Q: The target is a DUF2442 domain-containing protein from Caldilineaceae.

Target sequence: MDRLLHPSSADIAGGYHTADPLTWPPEFVLAVTAVEHVAAHRLRLTFSDGYAREIDFEPFLTSSVHPQIRQFLDLENFLDFRLEDGDLVWGEYELCFAIADLYTGQL

Starting minibinder sequence: QFKIYEPDEESIDELVPLAKIKFPKVRNWEVDEWYMEDYGGVIYVYFKFRDKKGNELTVMFSIDKNGDVRPFILRRQ

Backbone model:
């Protein structure tokens, strides 16, 4: 029995995945499936639909005045991330971005 | 696109549906409490969501001086 098509399938998935995830059908579950450190505060994220992109977190971190956010300017703190339940998480959810915002790169 | 220039009770209430859109895992959770603070001219609004089992997540919105609203999960220690 063939598996159901994932959002990463050809033309249909490509159309959905280039648009704002907030407009997708609700049955699609968007998740972060892999994270790779590129350099400095730059991470390459892979999503459950197969899409991948690189995000530079430094502009977000430097523009924040919130001390709980600014602690991640320290690379040791920043690199201590993990995936949990499809979320990119620091600490015990001490910082977590909306996956849709990671997907579009709008931090 | 969503902007808040002067947070008031009505505009704060509109953030709850946005939190559930941005963080689907709290879609069926209830807001237990909320509060806000001013930090360096940025307004932070926190919604503590709780499910029936007692799991908690806090969604924070930052509202900058330009009225731009951005959501995060930000759990305090």

A: Every structure and binding effect discussed here is a computational prediction, not a measurement.

Q: The first trial changes the binder's I to Y at position 21, F to Y at position 23 and R to F at position 75. What happens?

A: Predicted affinity decreases. Binder Y21 still meets target L22, but loop residue 23 loses target F97 and A98, and residue 75 loses its backbone hydrogen bonds to target Q68 and Y93. Either loss could matter.

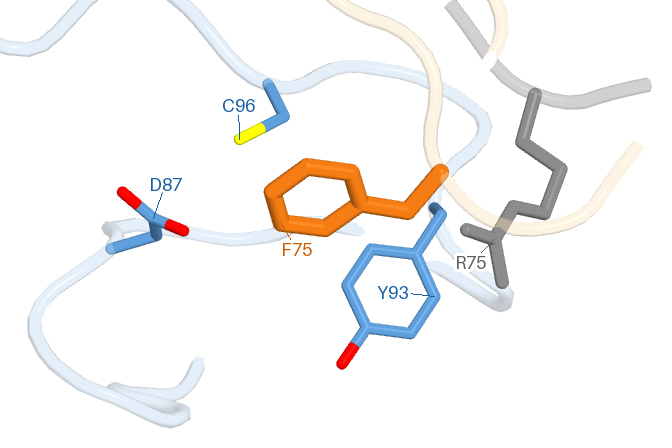
R to F at position 75 near target D87, Y93 and C96, with the old binder overlaid on the new pose (old side chain gray, new orange, target blue). These views use one predicted model apiece and draw its polar contacts as dashes; the text follows the consensus of the predictions, so the two can differ.

Q: What about L to I at position 57 with F to Q at position 72?

A: The pair comes out behind in the prediction. Binder residue 57 loses target Y93, while residue 72 keeps target F60 but loses F97. Polar glutamine probably suits that aromatic patch poorly, though its effect isn't isolated.

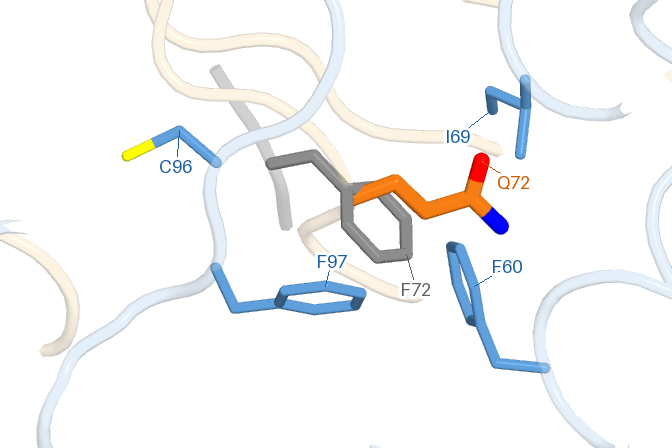
F to Q at position 72, with target F60, I69, C96 and F97.

Q: And K to W at position 25?

A: This mutation is expected to hurt badly. The binder's loop lysine forms a salt bridge with target D87 and a hydrogen bond to Y93, whereas tryptophan merely rests against D87. Bulk appears to be a poor substitute for those polar interactions.

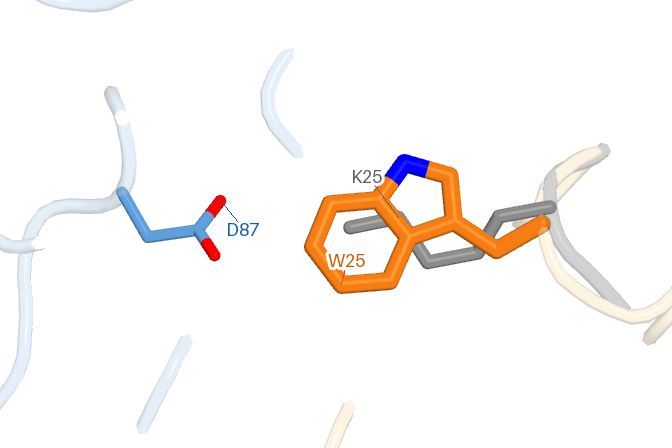
K to W at position 25 beside target D87, with the old binder overlaid on the new pose.

Q: How do I to N at position 21 and M to L at position 60 fare?

A: Predicted affinity is about unchanged, so neither is kept. Binder residue 21, in the helix, touches target L22 either way, and binder M60 has only glancing contact with target H66 and I69 to lose.

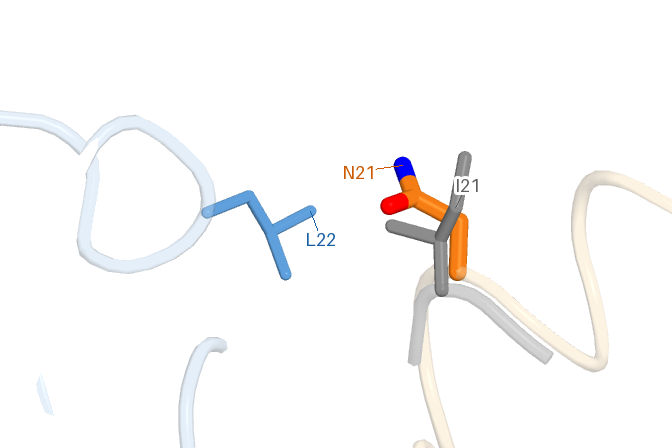
I to N at position 21, with target L22.

Q: What comes of K to R at position 22, L to K at position 57 and I to E at position 73?

A: The variant is much less likely to bind, by the model, and has no reliable placement. In the running best, binder L57 and I73 both lie against target Y93, and I73 pairs its backbone with target C96. Charges may disrupt that packing, although the change at 22 could contribute.

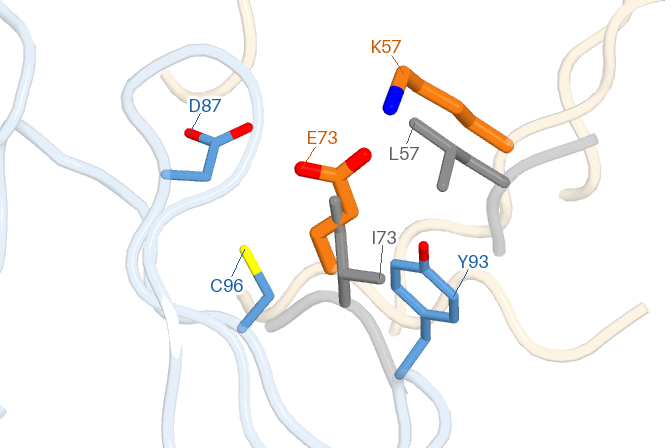
I to E at position 73 and L to K at position 57, with target D87, Y93 and C96.

Q: And Y to L at position 44 with L to E at position 74?

A: Predicted affinity decreases sharply, and the binding geometry becomes uncertain. Both original binder residues contact target H66, and L74 also meets target L95. Partly burying a glutamate there could be costly, as could removing the ring at 44.

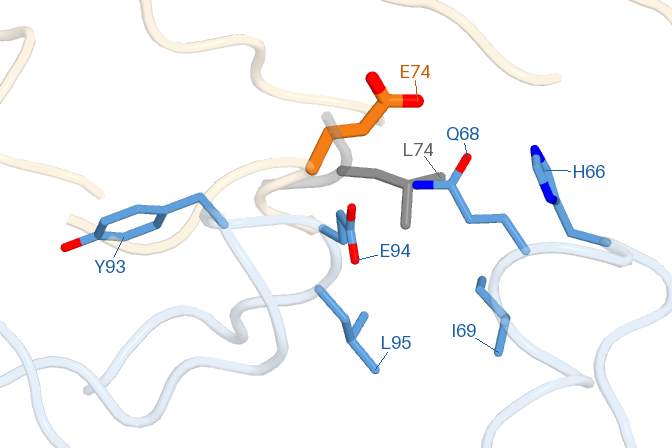
L to E at position 74, overlaid on the earlier pose, with target H66, Q68 and L95.

Q: What does Y to I at position 39 do?

A: It comes out ahead in the prediction and becomes the running best. On the binder's first strand, isoleucine keeps target V65 and H66 but gives up P67. A compact hydrophobic side chain may fit this target loop more comfortably, but the contacts alone don't explain the gain.

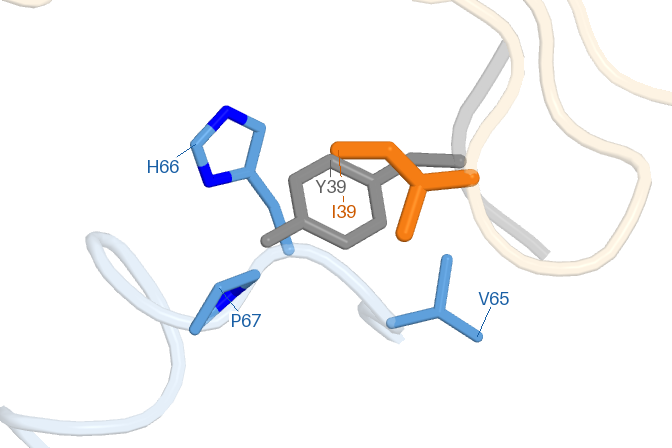
Y to I at position 39, with target V65, H66 and P67.

Q: From there, what about K to A at position 25 and R to F at position 75?

A: Together they are expected to hurt. Binder residue 25 loses its salt bridge, which in the running best goes to target D85. Residue 75 trades hydrogen bonds with target Q68, E92 and Y93 for packing against E94. The binder also shifts, taking its F72 away from target F60 and F97.

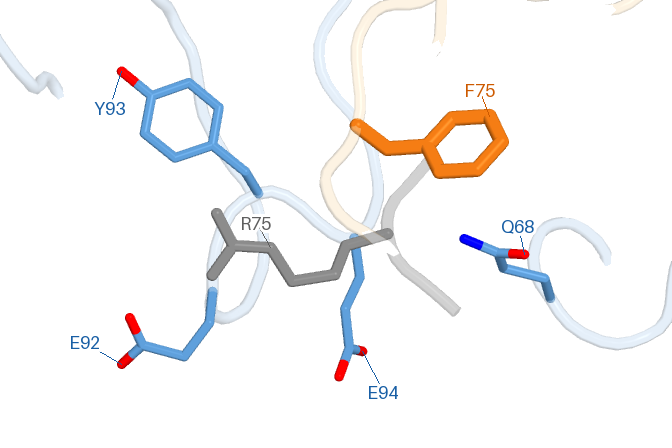
R to F at position 75, with target Q68, E92, Y93 and E94.

Q: How about F to I at position 23, R to S at position 76 and Q to H at position 77?

A: This trial falls far behind in the prediction. Binder I23 keeps target A98 but loses F97, and the binder moves, separating its L57 from target Y93 and its L74 from target H66. The original tail residues only brush the target, but their part in the shift can't be excluded.

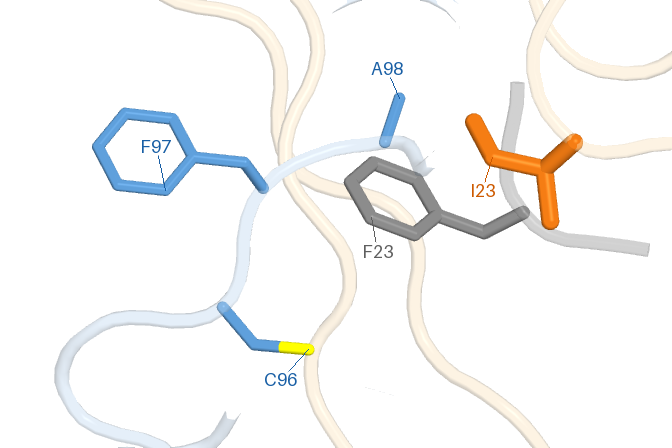
F to I at position 23, with target C96, F97 and A98.

Q: And E to R at position 37?

A: The prediction stays about level, and the mutation isn't kept. Binder E37 only grazes target H66, and arginine finds no lasting partner, which may be why reversing the charge matters little.

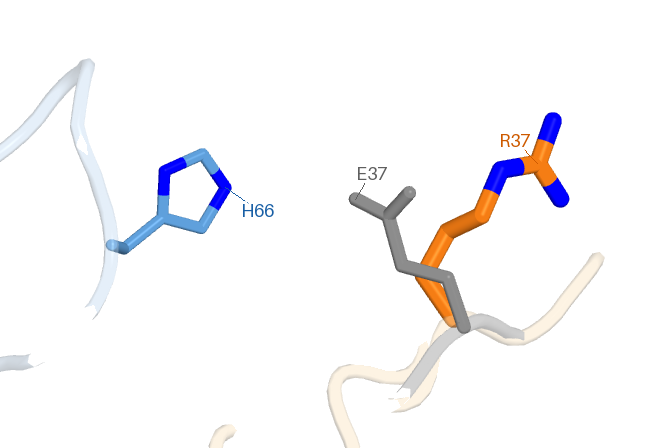
E to R at position 37, with target H66.

Q: What happens with K to R at position 25?

A: Predicted affinity decreases. Arginine bridges to target D85 and D87, where lysine reaches only D85, yet binder L74 loses target H66 and binder R75 loses its hydrogen bond to target E92. Accommodating the larger charged group may unsettle the interface elsewhere.

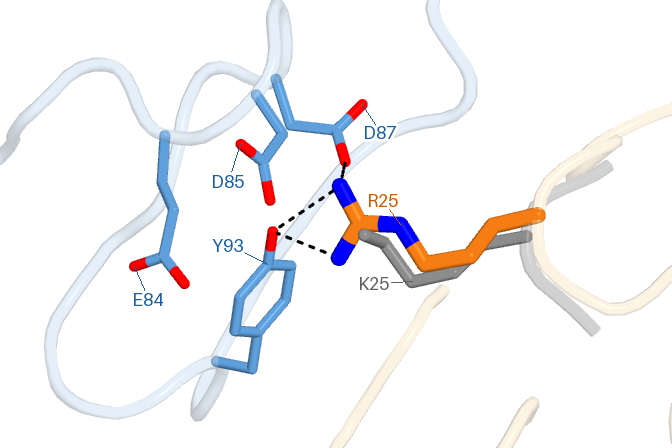
K to R at position 25, with target E84, D85, D87 and Y93.

Q: What about R to F at position 70, F to I at position 72 and L to R at position 74?

A: By the model, this variant is far less likely to bind. Along the binder's fourth strand, F70 settles against target L107, I72 swaps target F97 for L95, and R74 hydrogen-bonds to target Q68 but leaves H66. Binder L57 and I73 also lose target Y93. The lost packing plausibly outweighs the gains.

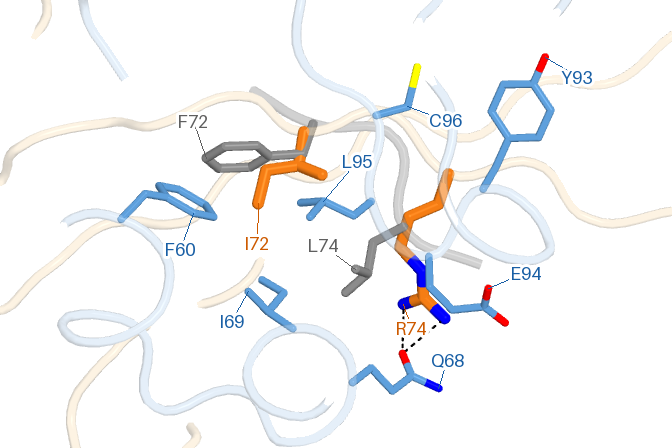
L to R at position 74 and F to I at position 72, with target F60, Q68, Y93 and L95.

Q: And R to W at position 70 with L to K at position 74?

A: These are expected to hurt greatly, and no dependable pose emerges. Binder R70 only skims target L107 in the running best, while L74 sits against target H66 and Q68. Charge at 74 is again a suspect, though it never appears as a lone mutation.

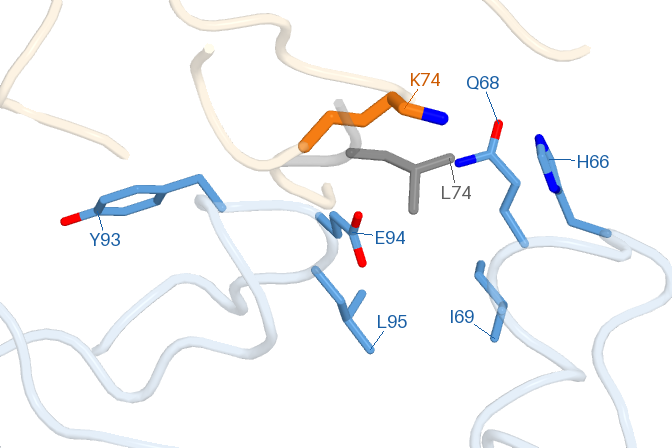
L to K at position 74, overlaid on the earlier pose, with target H66, Q68 and L95.

Q: How do K to M at position 22, Y to K at position 46 and R to W at position 76 fare?

A: Predicted affinity hardly moves, so the running best stands. The binder loses residue 22's salt bridge to target D101 and residue 46's hydrogen bond to target H66. These may be dispensable, or offset by new packing of binder L18 on target L22 and binder R75 on target E94.

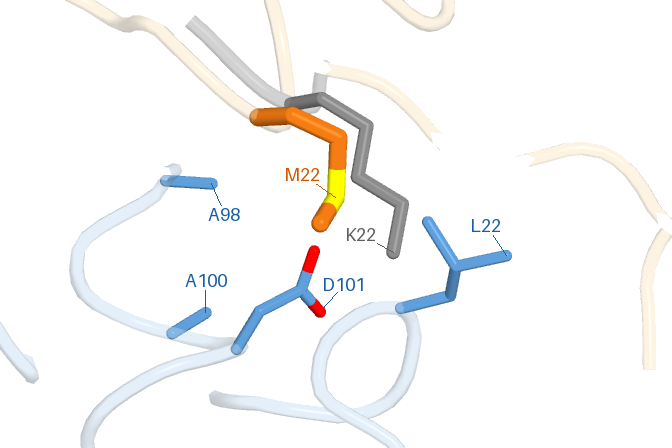
K to M at position 22, with target L22, A98, A100 and D101.

Q: What about D to N at position 8, Y to F at position 44 and L to F at position 74?

A: Predicted affinity increases, and all three carry forward. Binder residue 8 has no stable target contact either way, F44 keeps target V65 and H66, and F74 keeps target H66 and Q68. A larger nonpolar side chain at 74 may fill the space better, but the partners are unchanged and no single mutation can take the credit.

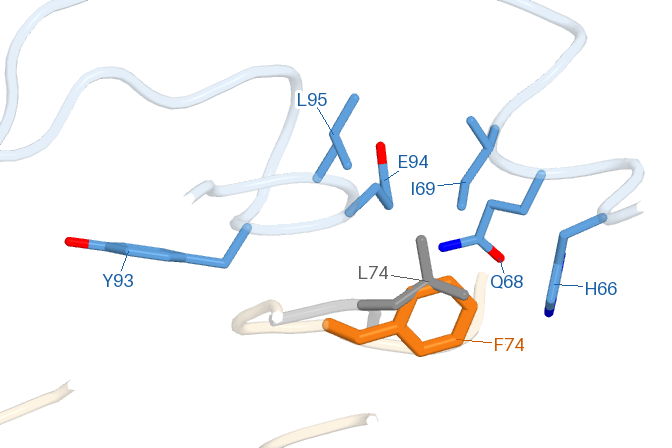
L to F at position 74, with target H66, Q68, I69 and L95.

Q: And Y to F at position 46 with F to N at position 72?

A: The pair lands far behind in the prediction, with no trustworthy pose. Binder residue 46 gives up the hydroxyl that can bond to target H66, and residue 72 the ring lying against target F60, L95 and F97. Since an earlier trial tolerates losing that bond, the small polar residue at 72 seems the likelier cause.

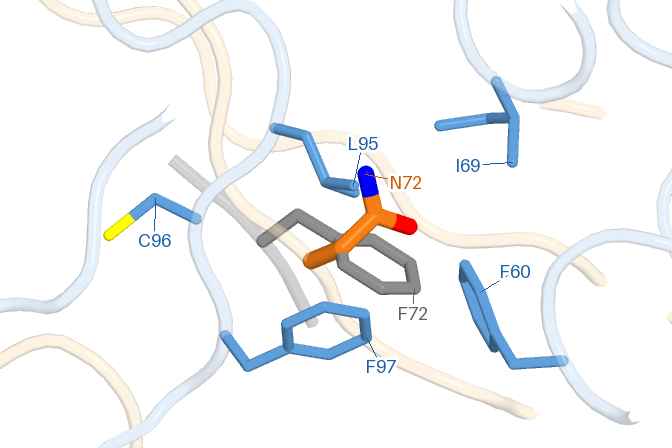
F to N at position 72, with target F60, L95 and F97.

Q: What comes of K to T at position 22 and I to F at position 73?

A: They are expected to help, and both join the running best. Binder T22 loses the salt bridge to target D101, while F73 keeps the packing against target Y93 and C96 and the backbone bond to C96. Nearby, binder F74 gains target I69, and binder R75 adds a backbone bond to target E94. A better-seated strand may explain the gain, though neither mutation is isolated.

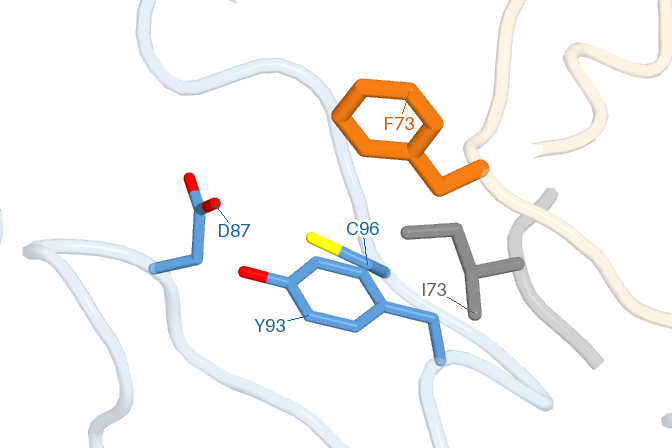
I to F at position 73, with target D87, Y93 and C96.

Q: Which design is best overall?

A: That one, which comes out far ahead of the start in the prediction, with a confidently modelled interface. It carries D to N at position 8, K to T at position 22, Y to I at position 39, Y to F at position 44, I to F at position 73 and L to F at position 74.

Final sequence: QFKIYEPNEESIDELVPLAKITFPKVRNWEVDEWYMEDIGGVIFVYFKFRDKKGNELTVMFSIDKNGDVRPFFFRRQ

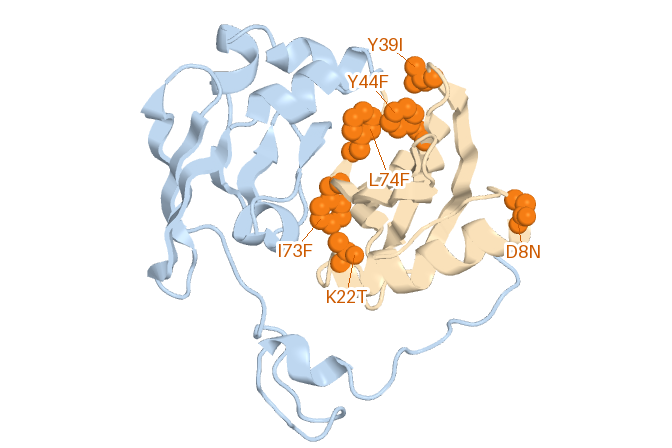
The final complex, with the target pale blue, the binder pale orange and side chains that differ from the start as orange spheres.

Q: So what does this target want from a binder?

A: The predictions favor a hydrophobic, aromatic fourth strand on the binder: F72 against target F60, L95 and F97, F73 against target Y93 and C96, and F74 against target H66, Q68 and I69. Backbone hydrogen bonds from binder residues 73 and 75 align that segment. Beside it, they favor nonpolar binder I39 and F44 over target V65 and H66, and lysine at binder position 25 facing target D85 and D87.

They disfavor replacing that lysine, even with arginine. With less certainty, because these mutations come in combinations, they also argue against charges at binder positions 57, 73 and 74, polar residues at 72, and replacing binder F23 or R75.